Engineer: The site on Tail protein X mixes acidic side chains with exposed tryptophans and small hydrophobic patches. How does a nanobody cover the greasy parts while accommodating the charges beside them?

The target is: MSSTYRTRQDDVLDWVCWKHYGTTAGAVEAVLDANPGLAEHGPILPGNLVITLPELVTPATVTTIKLWD

The starting nanobody is: QVQLQESGGGLVQAGGSLRLSCAASGRISDNMIIAWFRQTPGKEREFVAAIYLIDDRELYADSVKGRLTISRGNAKNTVSLQMNVLKPDDTAVYYCAAVDFSEESRRTYWGQGTQVTVSS

Modelled complex:
């Protein structure tokens, strides 16, 4: 279920997460955890870096959030 | 279009301090990240520190943790890098960079660089 992505020069990790997952909250951290050493590049990534985009764990029973909850 | 201007570089003795500033002008938005990189001749550009304009989150490279501090400056759209306990290995040209992490996040703006030289 995880995906891989090859970076382009100057990709922003937060944007990559936004595009892939639809959110950056928790996603950046998950990607950093799945890719040892990625954080040393900072938020602006060099090109041709292959990174793993792990499946985010979102329990199905907590997906319903309404204004009244 | 964003323009960046670094200042504050110079010559300092090992153990000393410098404060770098990055002034950003043009179309600045809260979705931007302002970052510092440094480069020595013959080596690849190295990440130093970054701050997110939306919430002031700070990121640091491991090599500089505890010695360098990134923060918003006193002037609008400025970011500062306080550099303490400087080592000769910190000698480099320091560049300010800005990137928007929205749908057009691949556009990175760079300043001209400011030289920091740390003598033993």
């Amino acid at each position: 279920m995880s995906s891989t992505y090859r970076t382009r020069q100057d990709d922003v990790l937060d944007w990559v997460c936004w595009k892939h997952y639809g959110t950056t909250a928790g996603a950046v951290e998950a990607v950093l955890d799945a890719n040892p050493g990625l954080a040393e590049h900072g938020p602006i990534l060099p090109g041709n870096l292959v990174i793993t985009l792990p499946e985010l764990v979102t329990p199905a029973t907590v997906t319903t959030i309404k204004l009244w909850d | 279009q964003v323009q960046l201007q670094e200042s504050g570089g110079g010559l300092v003795q090992a153990g000393g301090s410098l404060r770098l500033s990055c002034a950003a002008s043009g179309r600045i938005s809260d979705n931007m990240i302002i970052a510092w990189f440094r480069q020595t001749p013959g080596k690849e550009r190295e990440f130093v520190a970054a701050i997110y304009l939306i919430d002031d989150r700070e990121l640091y490279a491991d090599s500089v943790k505890g010695r360098l501090t990134i923060s918003r400056g006193n002037a609008k759209n400025t970011v500062s890098l306080q550099m303490n306990v400087l080592k000769p290995d910190d000698t480099a040209v320091y560049y300010c960079a800005a990137v928007d992490f929205s749908e057009e996040s691949r556009r990175t703006y760079w300043g001209q660089g400011t030289q920091v030289t740390v003598s033993s």

Analyst: Every structure and effect on binding here comes from computation rather than measurement. Numbering runs sequentially along each chain, with no antibody scheme, and mutations are always in the binder.

Engineer: What does A50M/Y52M/V99D/T108D do?

Analyst: The predicted effect is negative, and no reliable pose emerges. In CDR3, Val99 originally rests against target Val12 and Ile44, while Thr108 hydrogen-bonds to target Asp10. Aspartates may suit neither hydrophobic nor acidic neighbors, though the CDR2 methionines could also contribute.

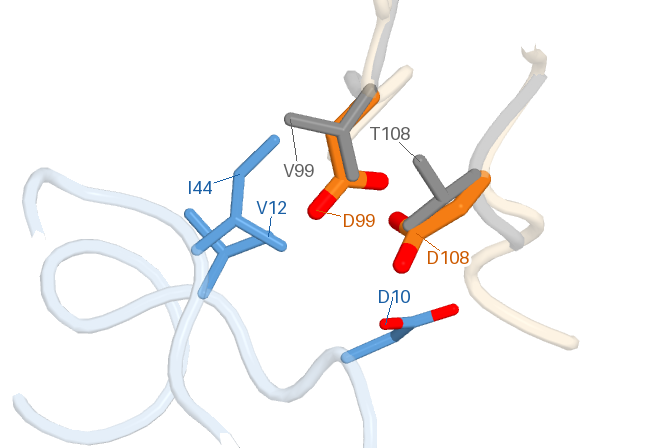
V99D/T108D overlaid on the earlier pose near target Asp10, Val12 and Ile44, with old side chains gray, new ones orange and target residues blue. Dashes in these pictures mark polar contacts in a single prediction; some don't hold up in repeat predictions, and the text doesn't count them.

Engineer: And I33V/R106Y/T108I, again from the start?

Analyst: It is strongly favored by the calculation and becomes the current lead. Where Arg106 in CDR3 only grazes the target, Tyr106 hydrogen-bonds to the backbone of target Asp10 and Val12 and lies against Val12 and Trp15. Binder Ile108 trades threonine's hydrogen bond for added packing on target Val12 and Ile44, while Val33 in CDR1 keeps its contact with target Pro43. Better hydrophobic coverage plausibly explains the joint gain.

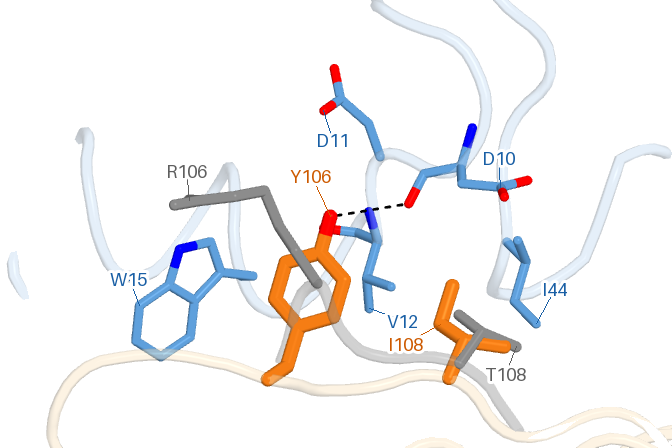
R106Y/T108I near target Asp10, Val12, Trp15 and Ile44, with the old binder overlaid on the new pose.

Engineer: How about A35S/F101Y/S102F/E103L?

Analyst: That is computed to be very unfavorable. In CDR3, Phe102 reaches target Trp18, but Tyr101 lacks phenylalanine's contact with target Trp15, and Val99 leaves target Ile44. The new aromatic contact apparently cannot compensate.

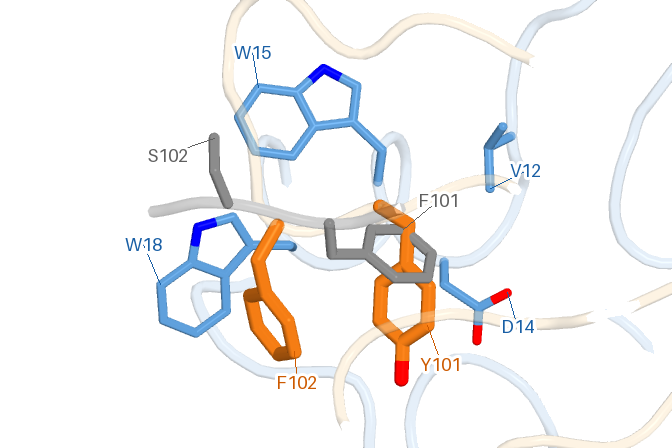
F101Y/S102F with target Val12, Asp14, Trp15 and Trp18.

Engineer: What comes of V33P/F101T/S102T/I108V?

Analyst: The predicted effect is about neutral, so the current lead stays. Binder Pro33 adds contact with target Val12, which the smaller Thr101 and Val108 give up. Gains and losses here and elsewhere may cancel.

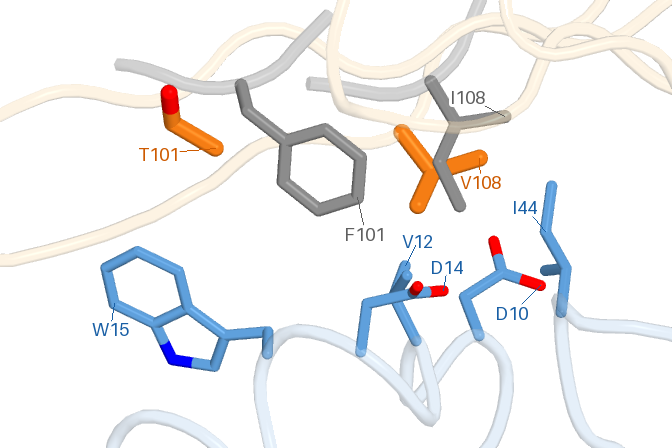
F101T/I108V with target Asp10, Val12, Trp15 and Ile44.

Engineer: And F101D/Y106I?

Analyst: The calculation strongly disfavors it and yields no dependable pose. Isoleucine lacks tyrosine's hydrogen-bonding hydroxyl, and aspartate would bring negative charge near target Asp14. Either could hurt.

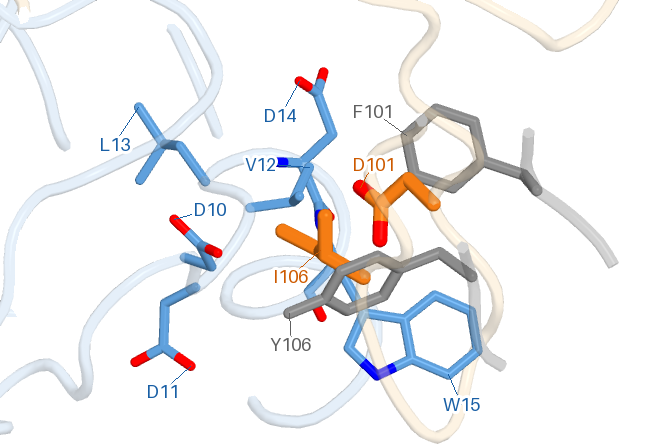
F101D/Y106I overlaid on the earlier pose near target Asp10, Val12, Asp14 and Trp15.

Engineer: What about F101V/Y106Q/I108R?

Analyst: Its predicted effect is strongly negative, with the pose uncertain. All three original side chains touch target Val12, so removing two rings and adding a charge probably spoils that hydrophobic cluster.

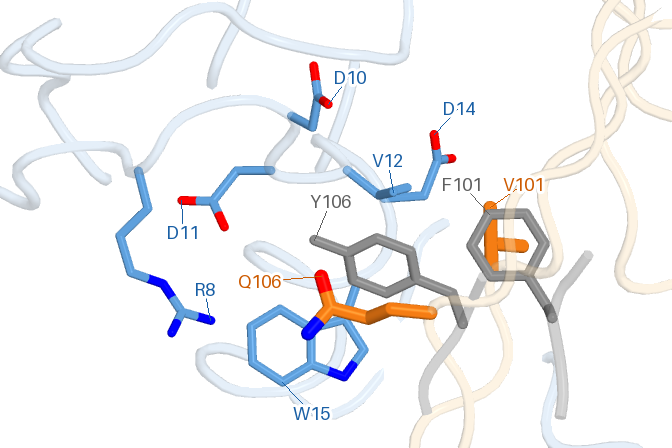
F101V/Y106Q with target Asp10, Val12, Asp14 and Trp15.

Engineer: How does R57K/F101R/E103P/S105G fare?

Analyst: It is computed to be favorable and becomes the current lead. Arg101 forms a salt bridge with target Asp14, which phenylalanine cannot do. Whereas Glu103 merely brushes target Trp15, Pro103 packs against target Trp18 and hydrogen-bonds to it through the binder backbone. Ser102 gains a backbone bond to target Trp15, although Tyr52 loses target Asp14 and Tyr106 loses its bond to target Val12. Binder Lys57 and Gly105 make only glancing contacts. Charge pairing and loop shape may both help.

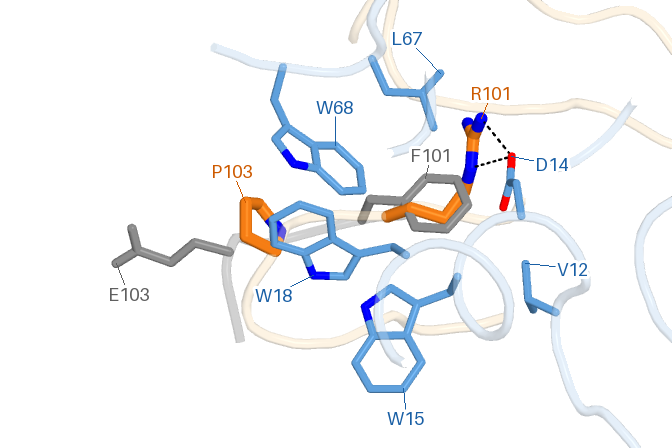
F101R/E103P with target Asp14, Trp15, Trp18 and Trp68.

Engineer: And N31W/L59I/A97F/E104I?

Analyst: This trial is heavily disfavored by the calculation, leaving no trustworthy pose. In the current lead, Asn31 in CDR1 hydrogen-bonds to the backbone of target Leu67, and the other three hardly reach the target. Added bulk may fit poorly, but the cause is unresolved.

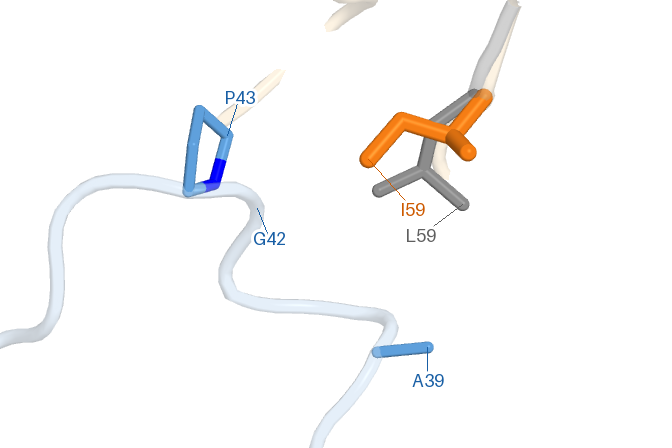
L59I overlaid on the earlier pose near target Ala39, Gly42 and Pro43.

Engineer: What does D55S/L59P do?

Analyst: The predicted effect is positive, and both CDR2 mutations join the current lead. Asp55's contact with target Ile65 disappears, and neither new residue touches the target steadily. Binder Arg101 shifts its packing from target Val12 to Trp68. These contacts do not clearly explain the gain.

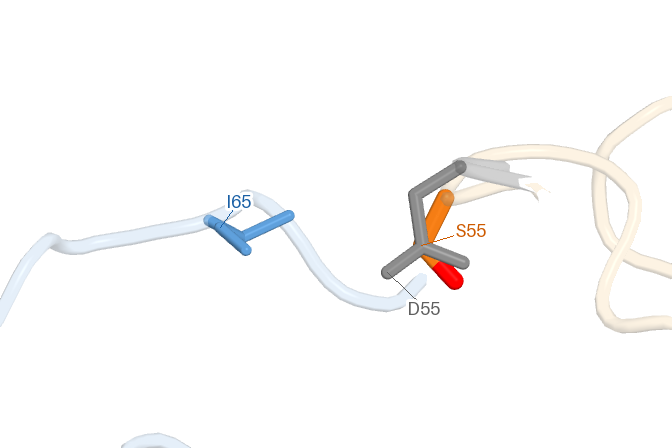
D55S with target Ile65.

Engineer: How about A35Y/Y52W/P103F?

Analyst: It is computed to be highly unfavorable, and the binder cannot be placed reliably. All three side chains grow, so crowding is possible, and the proline that fits against target Trp18 is gone.

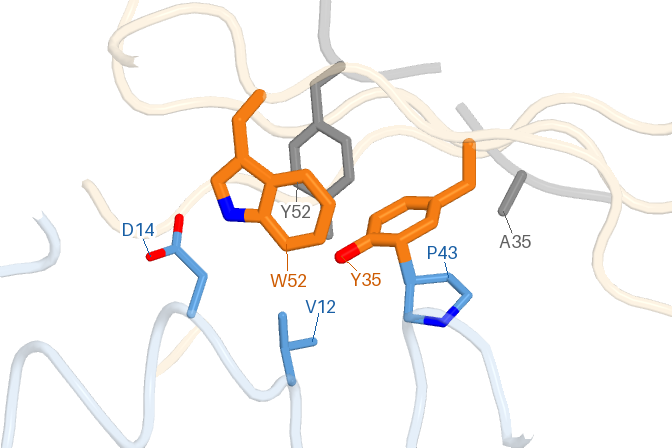
A35Y/Y52W with target Val12, Asp14 and Pro43.

Engineer: And E104D/Y106I?

Analyst: The predicted effect is sharply negative, without a settled pose. Binder Glu104 is peripheral, whereas Tyr106 bonds to the backbone of target Asp10 and packs against Asp11, Val12 and Trp15. Losing tyrosine is the likelier cause, though it is not isolated.

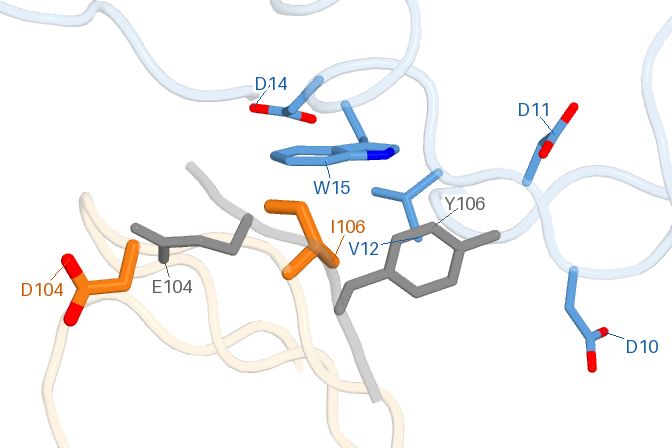
E104D/Y106I with target Asp10, Asp11, Val12 and Trp15.

Engineer: What happens with N31F/R101N/S102G/I108L?

Analyst: The calculation strongly disfavors it. Neutral Asn101 loses the salt bridge to target Asp14, Gly102 loses the backbone bond to target Trp15, and Leu108 misses target Val12. Even unchanged Pro103 leaves target Trp18, suggesting a wider disturbance of CDR3.

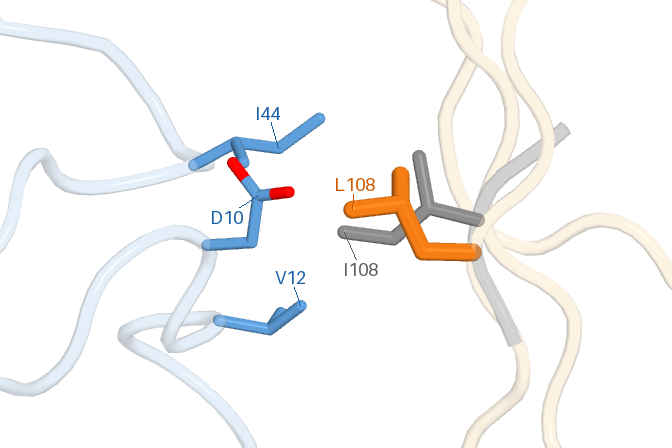
I108L with target Asp10, Val12 and Ile44.

Engineer: And A35I/I54L/K57G/P103A?

Analyst: That combination is computed to be very unfavorable. Yet Ala103 retains proline's contacts with target Trp18, and Ile35 gains packing on target Pro43 and Ile44. Gly57 does remove a salt bridge that Lys57 makes with target Glu29 in the current lead. That loss or greater loop flexibility may matter.

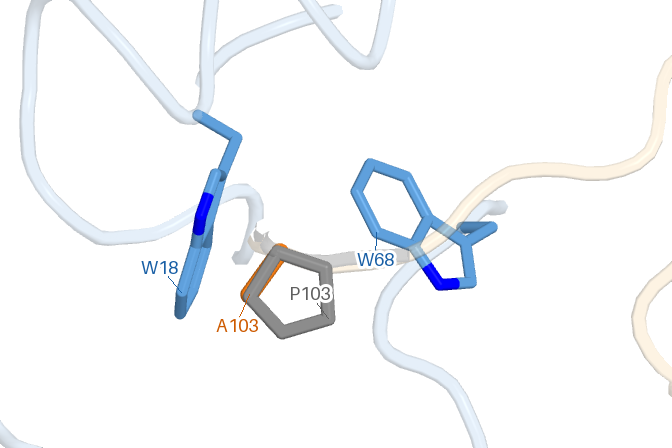
P103A with target Trp18 and Trp68.

Engineer: What about I54N/P103G?

Analyst: A large negative effect is predicted. Gly103 loses target Trp18, while its neighbors Arg101 and Ser102 lose contacts with target Trp68 and Trp15, respectively. Glycine may loosen a loop that proline holds in shape, although Asn54 in CDR2 also drops faint contacts.

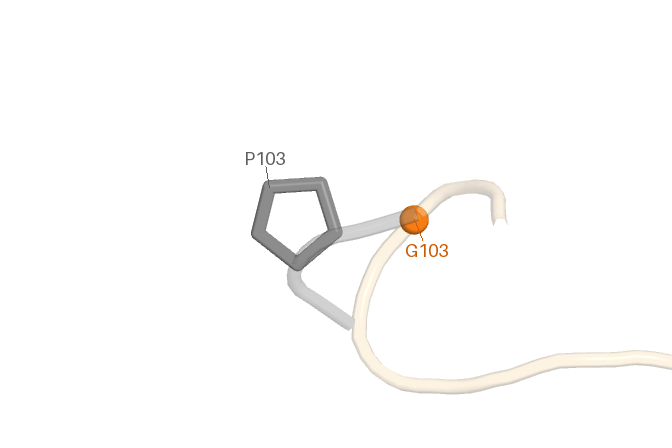
P103G with the old binder overlaid on the new pose and no target residue close enough to draw.

Engineer: How does I54L/E104R/G105Y fare?

Analyst: It is strongly disfavored by the calculation. None of the new residues holds a steady contact, and the backbone bonds from binder positions 102 and 105 to target Trp15 vanish. Glycine may permit a turn that tyrosine resists.

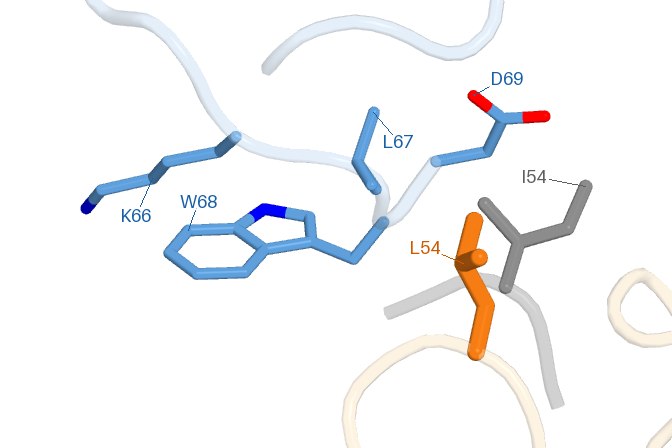
I54L with target Lys66, Leu67, Trp68 and Asp69.

Engineer: And I54N/R101K/Y106W?

Analyst: The predicted effect is strongly negative. Lys101 keeps the charge but loses the bridge to target Asp14. Trp106 still covers target Val12 and Trp15 but lacks the bond to Asp10. The geometry of arginine's forked tip and tyrosine's hydroxyl may matter beyond charge and aromaticity.

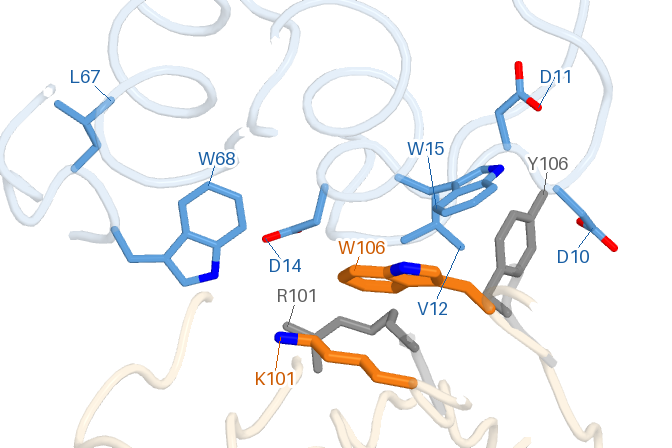
R101K/Y106W with target Asp10, Val12, Asp14 and Trp15.

Engineer: What does R101M/S102M/Y106M/I108H do?

Analyst: It is computed to be highly unfavorable. The methionines retain some hydrophobic contact but lose the salt bridge and hydrogen bonds of the residues they replace. His108 bonds to the backbone of target Asp10 while abandoning Val12 and Ile44. Binder Tyr52 regains target Asp14, apparently without offsetting those losses.

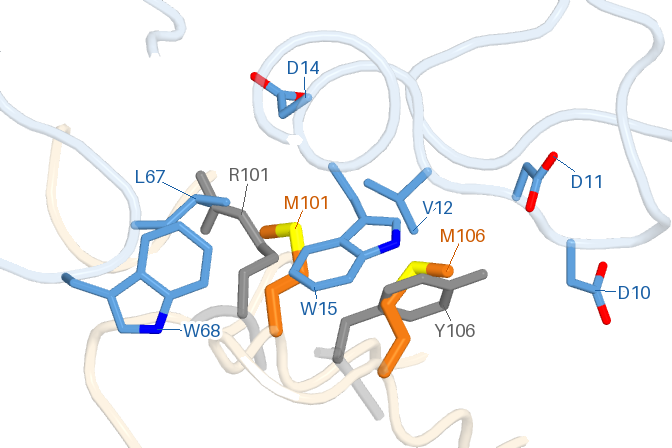
R101M/Y106M with target Val12, Asp14, Trp15 and Leu67.

Engineer: Which design is best overall?

Analyst: The one carrying I33V/D55S/R57K/L59P/F101R/E103P/S105G/R106Y/T108I, whose predicted binding is far better than the start's, with a confidently modelled interface.

Its sequence is: QVQLQESGGGLVQAGGSLRLSCAASGRISDNMVIAWFRQTPGKEREFVAAIYLISDKEPYADSVKGRLTISRGNAKNTVSLQMNVLKPDDTAVYYCAAVDRSPEGYRIYWGQGTQVTVSS

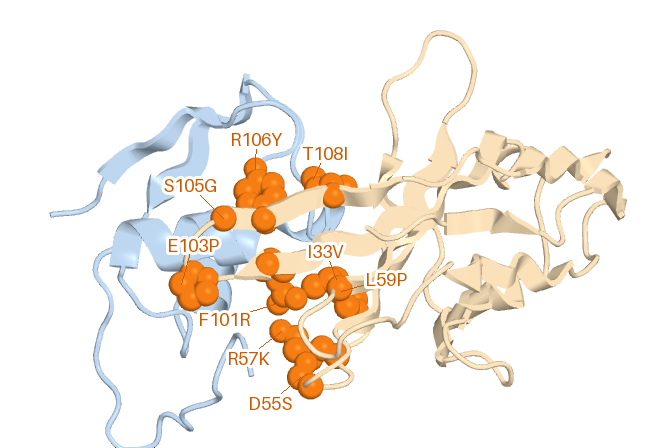
The whole final complex, with the target pale blue, the binder pale orange and side chains that differ from the start as orange spheres.

Engineer: So what does this target want from a binder?

Analyst: The mutations come in groups, so individual preferences are inferences. The predictions favor a CDR3 with arginine at 101 for target Asp14, tyrosine at 106 for target Asp10, Val12 and Trp15, and a branched hydrophobic residue such as isoleucine at 108 for target Val12 and Ile44. They also favor Ser102, Pro103 and Gly105, compact binder residues whose backbones hydrogen-bond to target Trp15 and Trp18.

Around that loop, binder Val33, Phe47 and Ala50 cover target Pro43, and binder Phe37, Val99 and Trp110 cover target Ile44. Binder Arg45 and Lys57 pair with target Asp10 and Glu29, respectively. The predictions argue against combinations that put acids at binder positions 99, 101 or 108, add bulky rings to the turn from 102 to 105, or replace Arg101, Pro103 or Tyr106, even with similar residues.